# Mutating a nanobody against ribosome hibernation promoting factor

The starting design is a nanobody that rests its CDR3 loop against a helix and neighbouring strand of bacterial ribosome hibernation promoting factor.

Target sequence: MNLQIQSHDFALTEGLRQHVETRLACALNHGQEVVTRIVVRLADVNGPRGGEDKSCSIEVRIKGAPALVVEDTQSDLYVAVDRASGRIGRTLDRYLARRREAAMPAASQQPSPAEERP

Starting nanobody: QVQLQESGGGLVQAGGSLRLSCAASGRTDLLRVMGWFRQAPGKEREFVAAIRWKGGSTKYVDSVKGRFTISRDNSKNTVYLEMNSLKPEDTAVYYCGAKLLLTGITESPDEYYYWGQGTQVTVSS

A model of the two together, with the target as the first chain:
């Protein structure tokens, strides 16, 4: 897995790098092994001094699947990271659930009658 | 938020031994890899050894293979570097680093976002 953190028009502090890694570790806890690349893009969308719109975009690449992408914009960059990380974690969880269903052998994995009946 | 604290450095004669310790605190439930790096005056921080928290697989720089051993004690959230047959060229500040994302074992210090303050190892001839 490759992790890249990009910042646009501001310094990428050590504290911010650590926050991003911690939030991703929490969000991707049980799914990290399928991930081949993570790109985090941090920006101040207003750019000028005193800008209030901070964005966090997270792209997660999984071999053999389309990339998972989320974005969140907040007045606080740490909050944007928190929300984007939560969203990408839930998105990965849904992908992994679908992957497990697709990997079940159709001929040998019949649901019990009780599990499939409305 | 992981904090790292190294200990065990010191002055030793060539051929001697030291054991370094790195104690982790904070969100230690997120630890994936811990590593040792070293930095001599005027040089960049360079890889020494790393260990995966789950499974315990290790990697070493060639110059320390057979002399240094990295190990872990998960109950104490501590990693060790046992250094034997020390040479003057091993003289450096030794740093402990931690990774919370499973990216494999890496030799690049840029892959580590958590660092201790370092411990001095001096090997006299």
């Amino acid at each position: 897995m490759n992790l890249q953190i990009q910042s646009h028009d501001f310094a990428l502090t050590e504290g911010l790098r650590q926050h991003v890694e911690t939030r991703l570790a929490c969000a991707l806890n049980h799914g990290q092994e399928v991930v081949t690349r993570i790109v985090v893009r941090l920006a101040d969308v207003n750019g000028p001094r005193g800008g209030e719109d901070k964005s966090c975009s997270i792209e997660v690449r999984i071999k053999g699947a389309p990339a998972l992408v989320v974005e969140d914009t907040q007045s606080d960059l740490y909050v944007a990271v928190d929300r984007a990380s939560g969203r990408i974690g839930r998105t990965l969880d849904r992908y992994l659930a679908r992957r497990r269903e697709a990997a079940m052998p159709a001929a040998s994995q019949q649901p019990s009658p009780a599990e499939e009946r409305p | 938020q992981v904090q790292l604290q190294e200990s065990g450095g010191g002055l030793v004669q060539a051929g001697g031994s030291l054991r370094l310790s790195c104690a982790a605190s904070g969100r230690t439930d997120l630890l994936r890899v811990m590593g040792w790096f070293r930095q001599a005056p005027g040089k960049e921080r360079e890889f020494v050894a790393a260990i995966r928290w789950k499974g315990g697989s290790t990697k070493y720089v060639d110059s320390v293979k057979g002399r240094f051993t990295i190990s872990r004690d998960n109950s104490k959230n501590t990693v060790y570097l046992e250094m034997n047959s020390l040479k003057p060229e091993d003289t450096a500040v030794y740093y402990c680093g931690a990774k919370l994302l499973l990216t494999g074992i890496t030799e690049s210090p840029d892959e580590y976002y958590y660092w201790g303050q370092g411990t001095q190892v001096t090997v006299s001839s």

In CDR3, Leu100 and Tyr114 lie along the target helix, while Leu101 and Tyr113 bridge helix and strand. The binder's CDR1 contributes Leu30 and Arg32 near the helix's end. Numbering is sequential along each chain rather than following an antibody scheme. All structures and outcomes here are computed, not measured.

## Round 1: Leu102Phe

Problem: In CDR3, Leu102 makes only a backbone hydrogen bond to target Gln32. Is Leu102Phe likely to strengthen binding?

Solution: Yes, by prediction, and it becomes the incumbent, the design that subsequent mutations build on. Phe102 keeps the bond and settles against target Asn2, Leu3, Val35, Arg37 and Ile38. Its ring probably covers a hydrophobic patch that leucine misses.

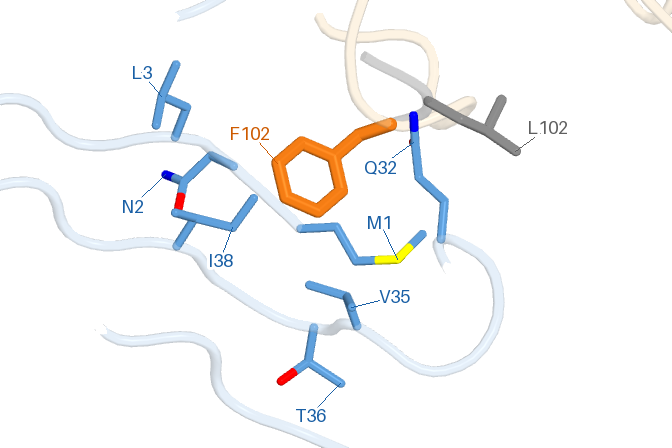
Leu102Phe, with the old side chain gray, the new orange, and target residues including Leu3, Val35 and Ile38 blue. Dashes in these pictures mark polar contacts in a single prediction; the discussion ignores those that don't recur across predictions.

## Round 2: Phe102Gly

Problem: Binder Phe102 now covers that patch. Does the Phe102Gly variant gain or lose affinity?

Solution: It loses predicted affinity, so the incumbent stays. Glycine retains only the backbone bond to target Gln32, suggesting that the side chain supplies the benefit.

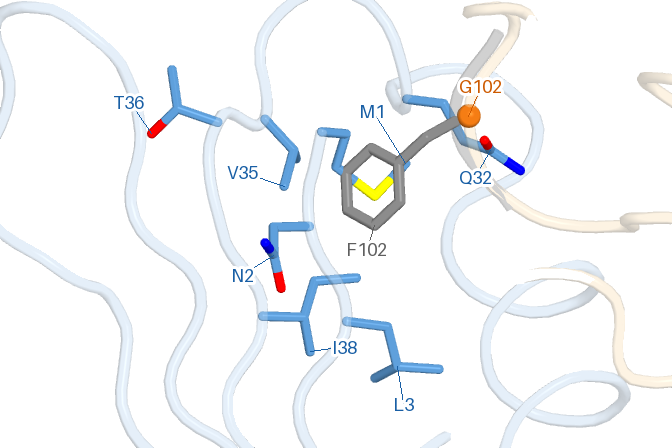
Phe102Gly beside target Leu3, Gln32, Val35 and Ile38.

## Round 3: Leu101Ile and Tyr113Ile

Problem: Binder Leu101 touches target Glu21, Leu24, Ala25, Gln32 and Ile38, while Tyr113 meets target Leu3, Ile5, Arg17, Gln18 and Glu21. How do Leu101Ile and Tyr113Ile alter recognition?

Solution: Modelled recognition worsens sharply, and both are dropped. Ile101 keeps most contacts, but Ile113 loses target Leu3 and Ile5, and binder Phe102 loses much of its patch. Isoleucine may be too short at 113, though either mutation could be responsible.

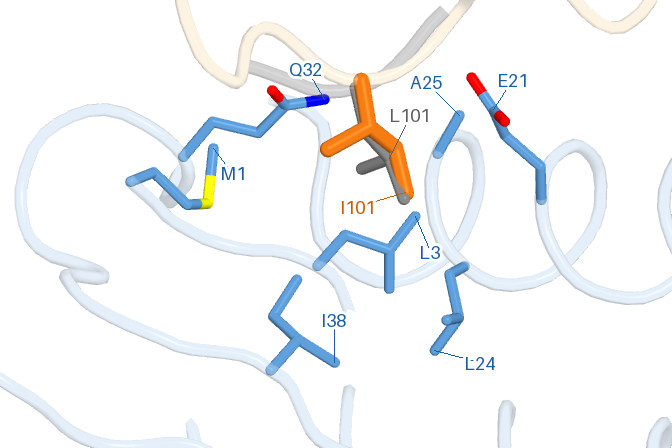
Leu101Ile beside target Glu21, Leu24, Ala25 and Ile38.

## Round 4: Glu111Gln and Tyr114Thr

Problem: In CDR3, Glu111 grazes target Met1 and Asn2, while Tyr114 hydrogen-bonds to target Thr22 and the Gln18 backbone. How do Glu111Gln and Tyr114Thr change binding?

Solution: They boost predicted binding and join the incumbent. Gln111 rests against target Asn2 and hydrogen-bonds to the Leu3 backbone. Thr114 gives up tyrosine's bonds, while binder Val2 gains a backbone bond to target Gln18. A neutral amide may suit the strand better than a carboxylate, but neither mutation can be credited alone.

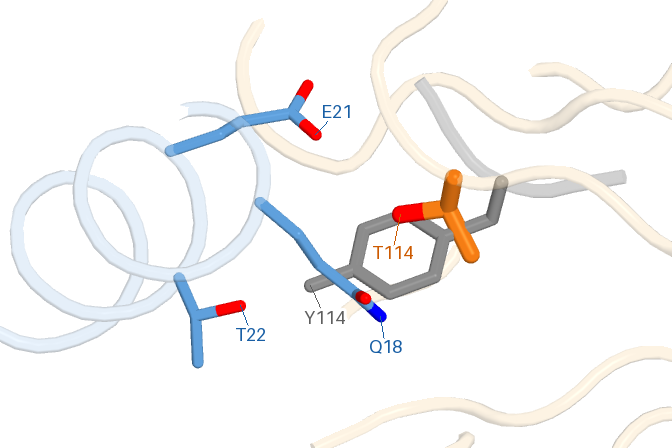
Tyr114Thr beside target Gln18, Glu21 and Thr22.

## Round 5: Leu100Pro

Problem: Binder Leu100 lies against target Glu21 and Thr22, its backbone hydrogen-bonded to Glu21. Does Leu100Pro improve binding, or is it a liability?

Solution: It is a severe predicted liability and is discarded. No reliable binding arrangement emerges. Proline lacks a backbone amide hydrogen and restricts the loop, so it may disrupt both bonding and fit.

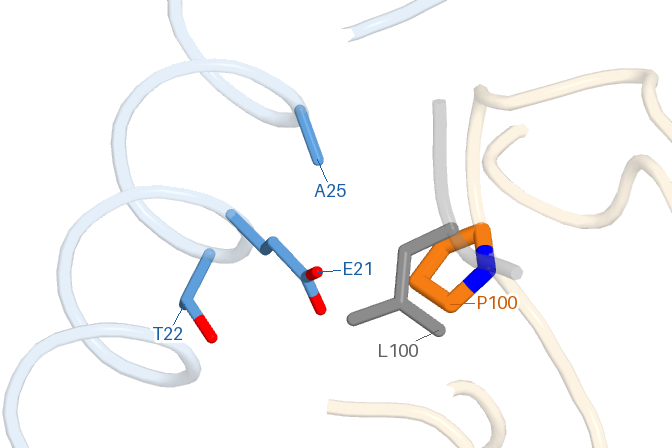
Leu100Pro beside target Glu21, Thr22 and Ala25.

## Round 6: Phe102Tyr

Problem: The incumbent's Phe102 contacts target Met1, Asn2, Leu3, Val35 and Ile38. Is Phe102Tyr likely to strengthen binding?

Solution: No, it is predicted to weaken it, so phenylalanine stays. Tyr102 loses those contacts and makes only a backbone bond to target Gln32. Its hydroxyl is probably costly to bury in this greasy patch.

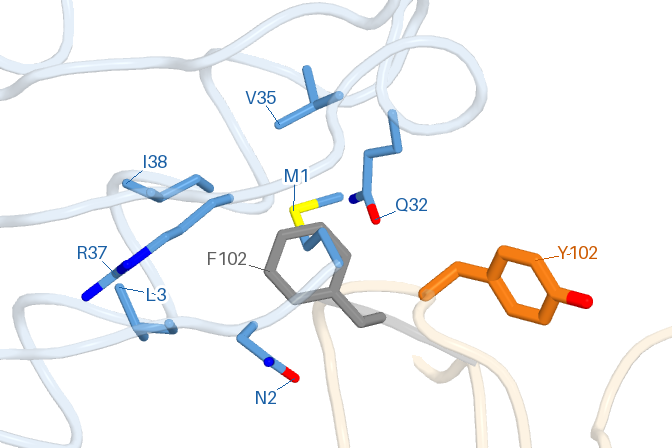
Phe102Tyr beside target Leu3, Gln32, Val35 and Ile38.

## Round 7: Leu100Phe

Problem: Binder Leu100 sits on the helix at target Glu21 and Thr22. Does the Leu100Phe variant gain or lose affinity?

Solution: It loses a great deal of computed affinity and is set aside. Its placement is uncertain, but the rigid ring may not fit where leucine does.

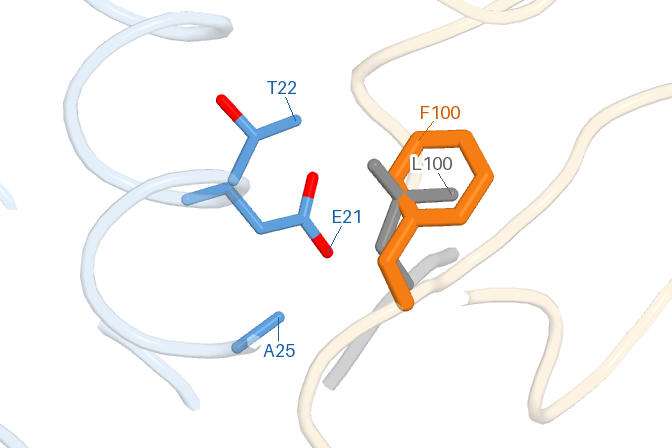
Leu100Phe beside target Glu21, Thr22 and Ala25.

## Round 8: Asp110Glu and Tyr113Leu

Problem: In CDR3, Asp110 brushes target Arg17. Tyr113 touches target Leu3, Ile5, Arg17 and Glu21, and now hydrogen-bonds to the Leu3 backbone. How do Asp110Glu and Tyr113Leu alter recognition?

Solution: Predicted recognition worsens greatly, and the incumbent stands. Glu110 finds no lasting partner, while Leu113 loses the hydrogen bond and the Arg17 contact. A flat ring may fill this site better, although the two effects cannot be separated.

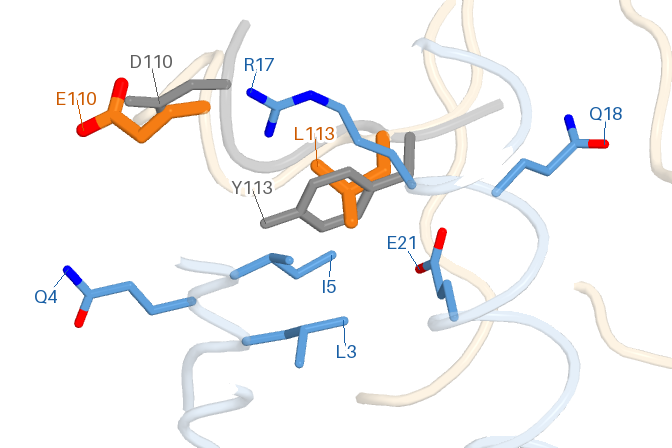
Tyr113Leu and Asp110Glu beside target Leu3, Ile5, Arg17 and Glu21.

## Round 9: Leu100Val

Problem: Binder Leu100 still meets target Glu21 and Thr22. How does Leu100Val change binding?

Solution: It badly erodes predicted binding, so leucine remains. The complex is too uncertain to read contacts from. Valine is shorter and branches nearer the backbone, which may spoil the fit.

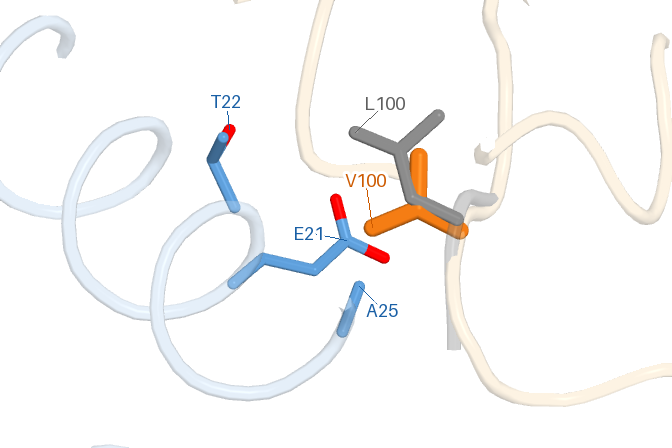
Leu100Val laid onto the incumbent's pose, beside target Glu21, Thr22 and Ala25.

## Round 10: Leu30Met and Tyr113Asn

Problem: In CDR1, Leu30 touches target Ala25, while CDR3's Tyr113 spans target Leu3, Ile5, Arg17 and Glu21. Do Leu30Met and Tyr113Asn improve binding, or are they a liability?

Solution: Together they are a major computed liability, and neither is kept. The nanobody cannot be placed with confidence. Small, polar asparagine probably cannot replace the ring's packing, though methionine may contribute to the loss.

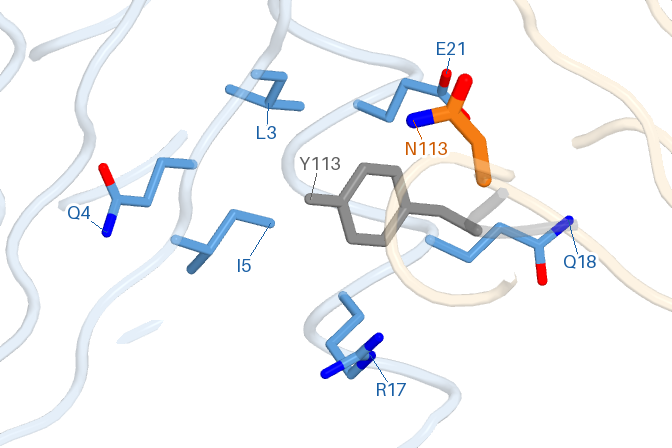
Tyr113Asn laid onto the incumbent's pose, beside target Leu3, Ile5, Arg17 and Glu21.

## Round 11: Leu100His

Problem: Binder Leu100 has polar partners in target Glu21 and Thr22. Is Leu100His likely to strengthen binding?

Solution: No, modelled binding is far weaker, and the incumbent holds. No dependable structure explains why, but the site seems to need leucine's particular shape more than a polar partner.

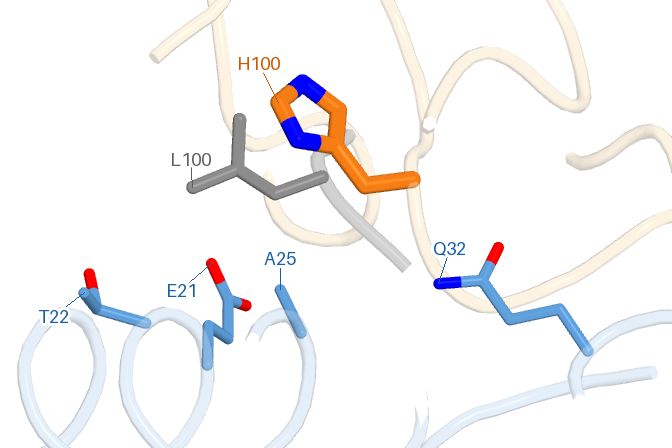
Leu100His beside target Glu21, Thr22, Ala25 and Gln32.

## Round 12: Tyr113Phe

Problem: Binder Tyr113 hydrogen-bonds to the target's Leu3 backbone and lies against Leu3, Ile5, Arg17 and Glu21. Does the Tyr113Phe variant gain or lose affinity?

Solution: It gains greatly in predicted affinity and becomes the incumbent. Phe113 loses the hydrogen bond but keeps the packing, and binder Leu101 regains a backbone bond to target Glu21. Burying the hydroxyl probably costs more than its bond repays.

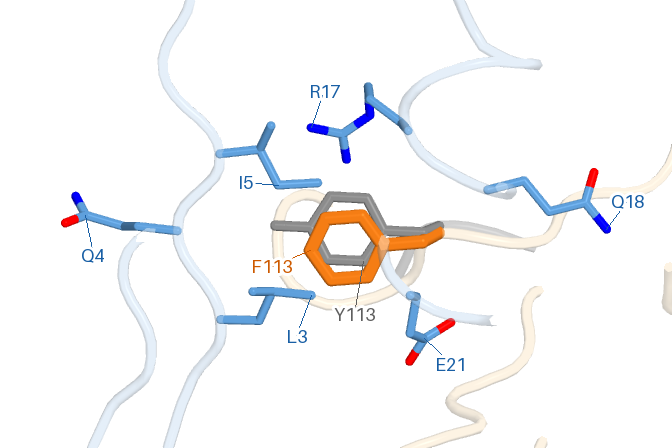
Tyr113Phe beside target Leu3, Ile5, Arg17 and Glu21.

## Round 13: Thr114Arg

Problem: Binder Thr114 rests against target Gln18. How does Thr114Arg alter recognition?

Solution: Computed recognition worsens, so threonine stays. Arg114 forms a salt bridge with target Glu21 and hydrogen bonds to Thr22 and the Gln18 backbone. However, binder Val2 and Leu101 lose their backbone bonds to the helix, which may outweigh those additions.

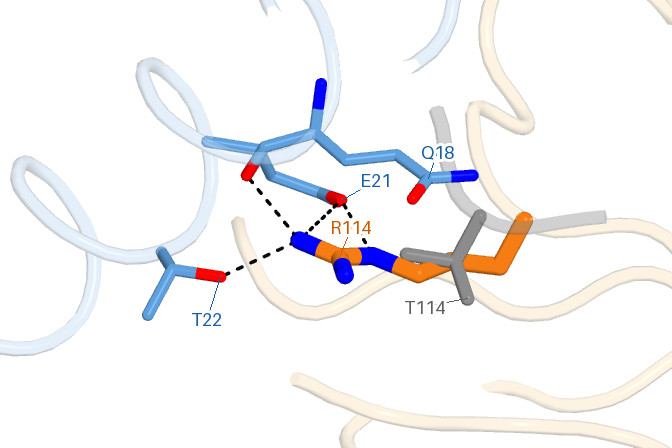
Thr114Arg beside target Gln18, Glu21 and Thr22.

## Round 14: Arg32Tyr

Problem: In CDR1, Arg32 now only skims target Asn29. How does Arg32Tyr change binding?

Solution: It strongly erodes predicted binding and is rejected. The tyrosine contacts target Gln32, but binder Val2, Leu101 and Asp110 lose backbone bonds to the helix. The ring may shift how the whole nanobody sits.

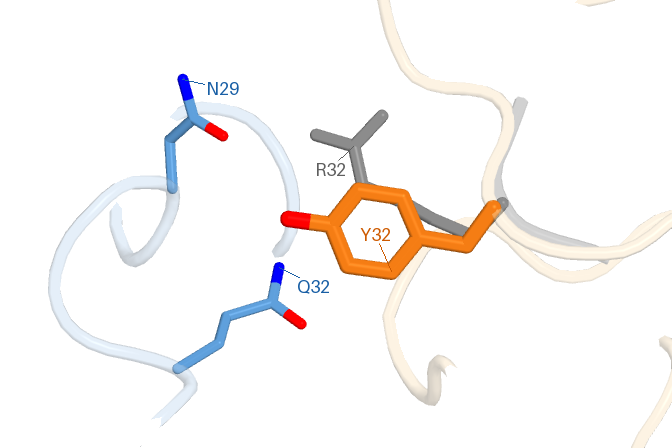
Arg32Tyr beside target Asn29 and Gln32.

## Round 15: Thr103Asn

Problem: In CDR3, Thr103 has no consistent contact with the target. Does Thr103Asn improve binding, or is it a liability?

Solution: Neither; it is predicted to be roughly neutral, and threonine is retained. Asparagine finds no steady partner either, which probably explains why so little changes.

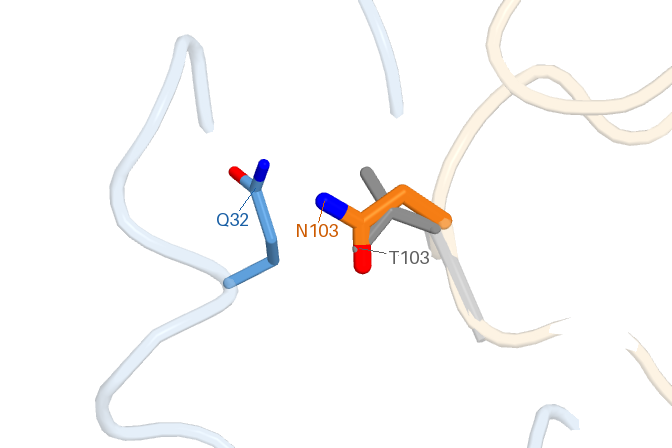
Thr103Asn shown with target Gln32.

## Round 16: Arg27Phe and Leu101Asn

Problem: In CDR1, Arg27 lies near another positive charge, target Arg23. Binder Leu101 nestles against target Glu21, Leu24 and Ala25. Are Arg27Phe and Leu101Asn likely to strengthen binding?

Solution: No, they are expected to weaken it severely, and both are dropped. No trustworthy complex emerges. Putting polar asparagine against a hydrophobic surface may outweigh any relief of repulsion, though neither mutation is tested alone.

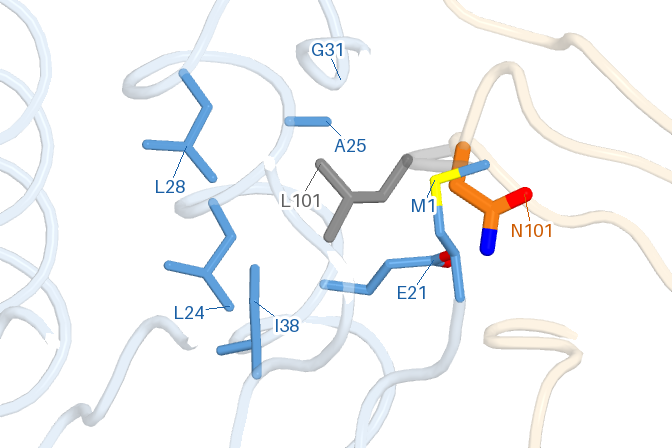
Leu101Asn laid onto the incumbent's pose, beside target Glu21, Leu24 and Ala25.

## Round 17: Phe102Ile

Problem: Binder Phe102 covers target Met1, Asn2, Leu3, Val35 and Ile38. Does the Phe102Ile variant gain or lose affinity?

Solution: Predicted affinity falls steeply, and the incumbent stays. Like the original leucine, Ile102 makes only a backbone bond to target Gln32. Hydrophobicity apparently is not enough without the ring's reach.

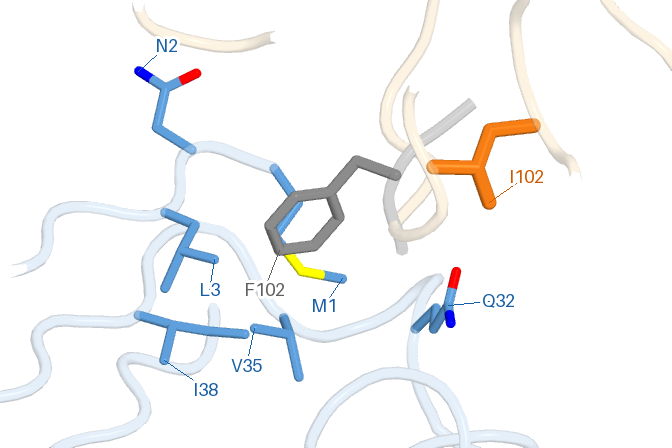
Phe102Ile beside target Leu3, Gln32, Val35 and Ile38.

## What this target wants

The best design carries Leu102Phe, Glu111Gln, Tyr113Phe and Tyr114Thr, and is predicted to bind far better than the start.

Final nanobody: QVQLQESGGGLVQAGGSLRLSCAASGRTDLLRVMGWFRQAPGKEREFVAAIRWKGGSTKYVDSVKGRFTISRDNSKNTVYLEMNSLKPEDTAVYYCGAKLLFTGITESPDQYFTWGQGTQVTVSS

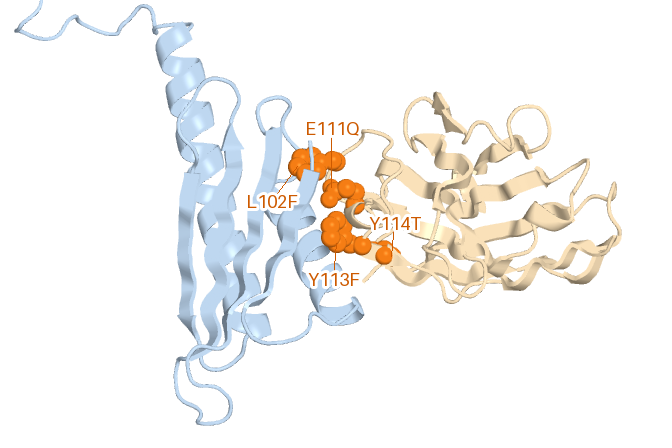
The final complex, with the target pale blue, the binder pale orange and the mutated side chains as orange spheres.

The predictions favor a hydrophobic CDR3 secured to the target helix by backbone hydrogen bonds. Phenylalanine is preferred at binder position 102, against target Leu3, Val35 and Ile38, and at 113, against target Leu3, Ile5, Arg17 and Glu21. At both, designs with a ring hydroxyl or no ring fare worse.

Leucine is favored at binder position 100, where proline, phenylalanine, valine and histidine all cost heavily. Evidence from paired mutations also supports leucine at 101, glutamine at 111 beside the strand, and compact threonine at 114. The predictions argue against arginine at 114 and tyrosine at 32, whose new contacts come with the loss of backbone bonds elsewhere.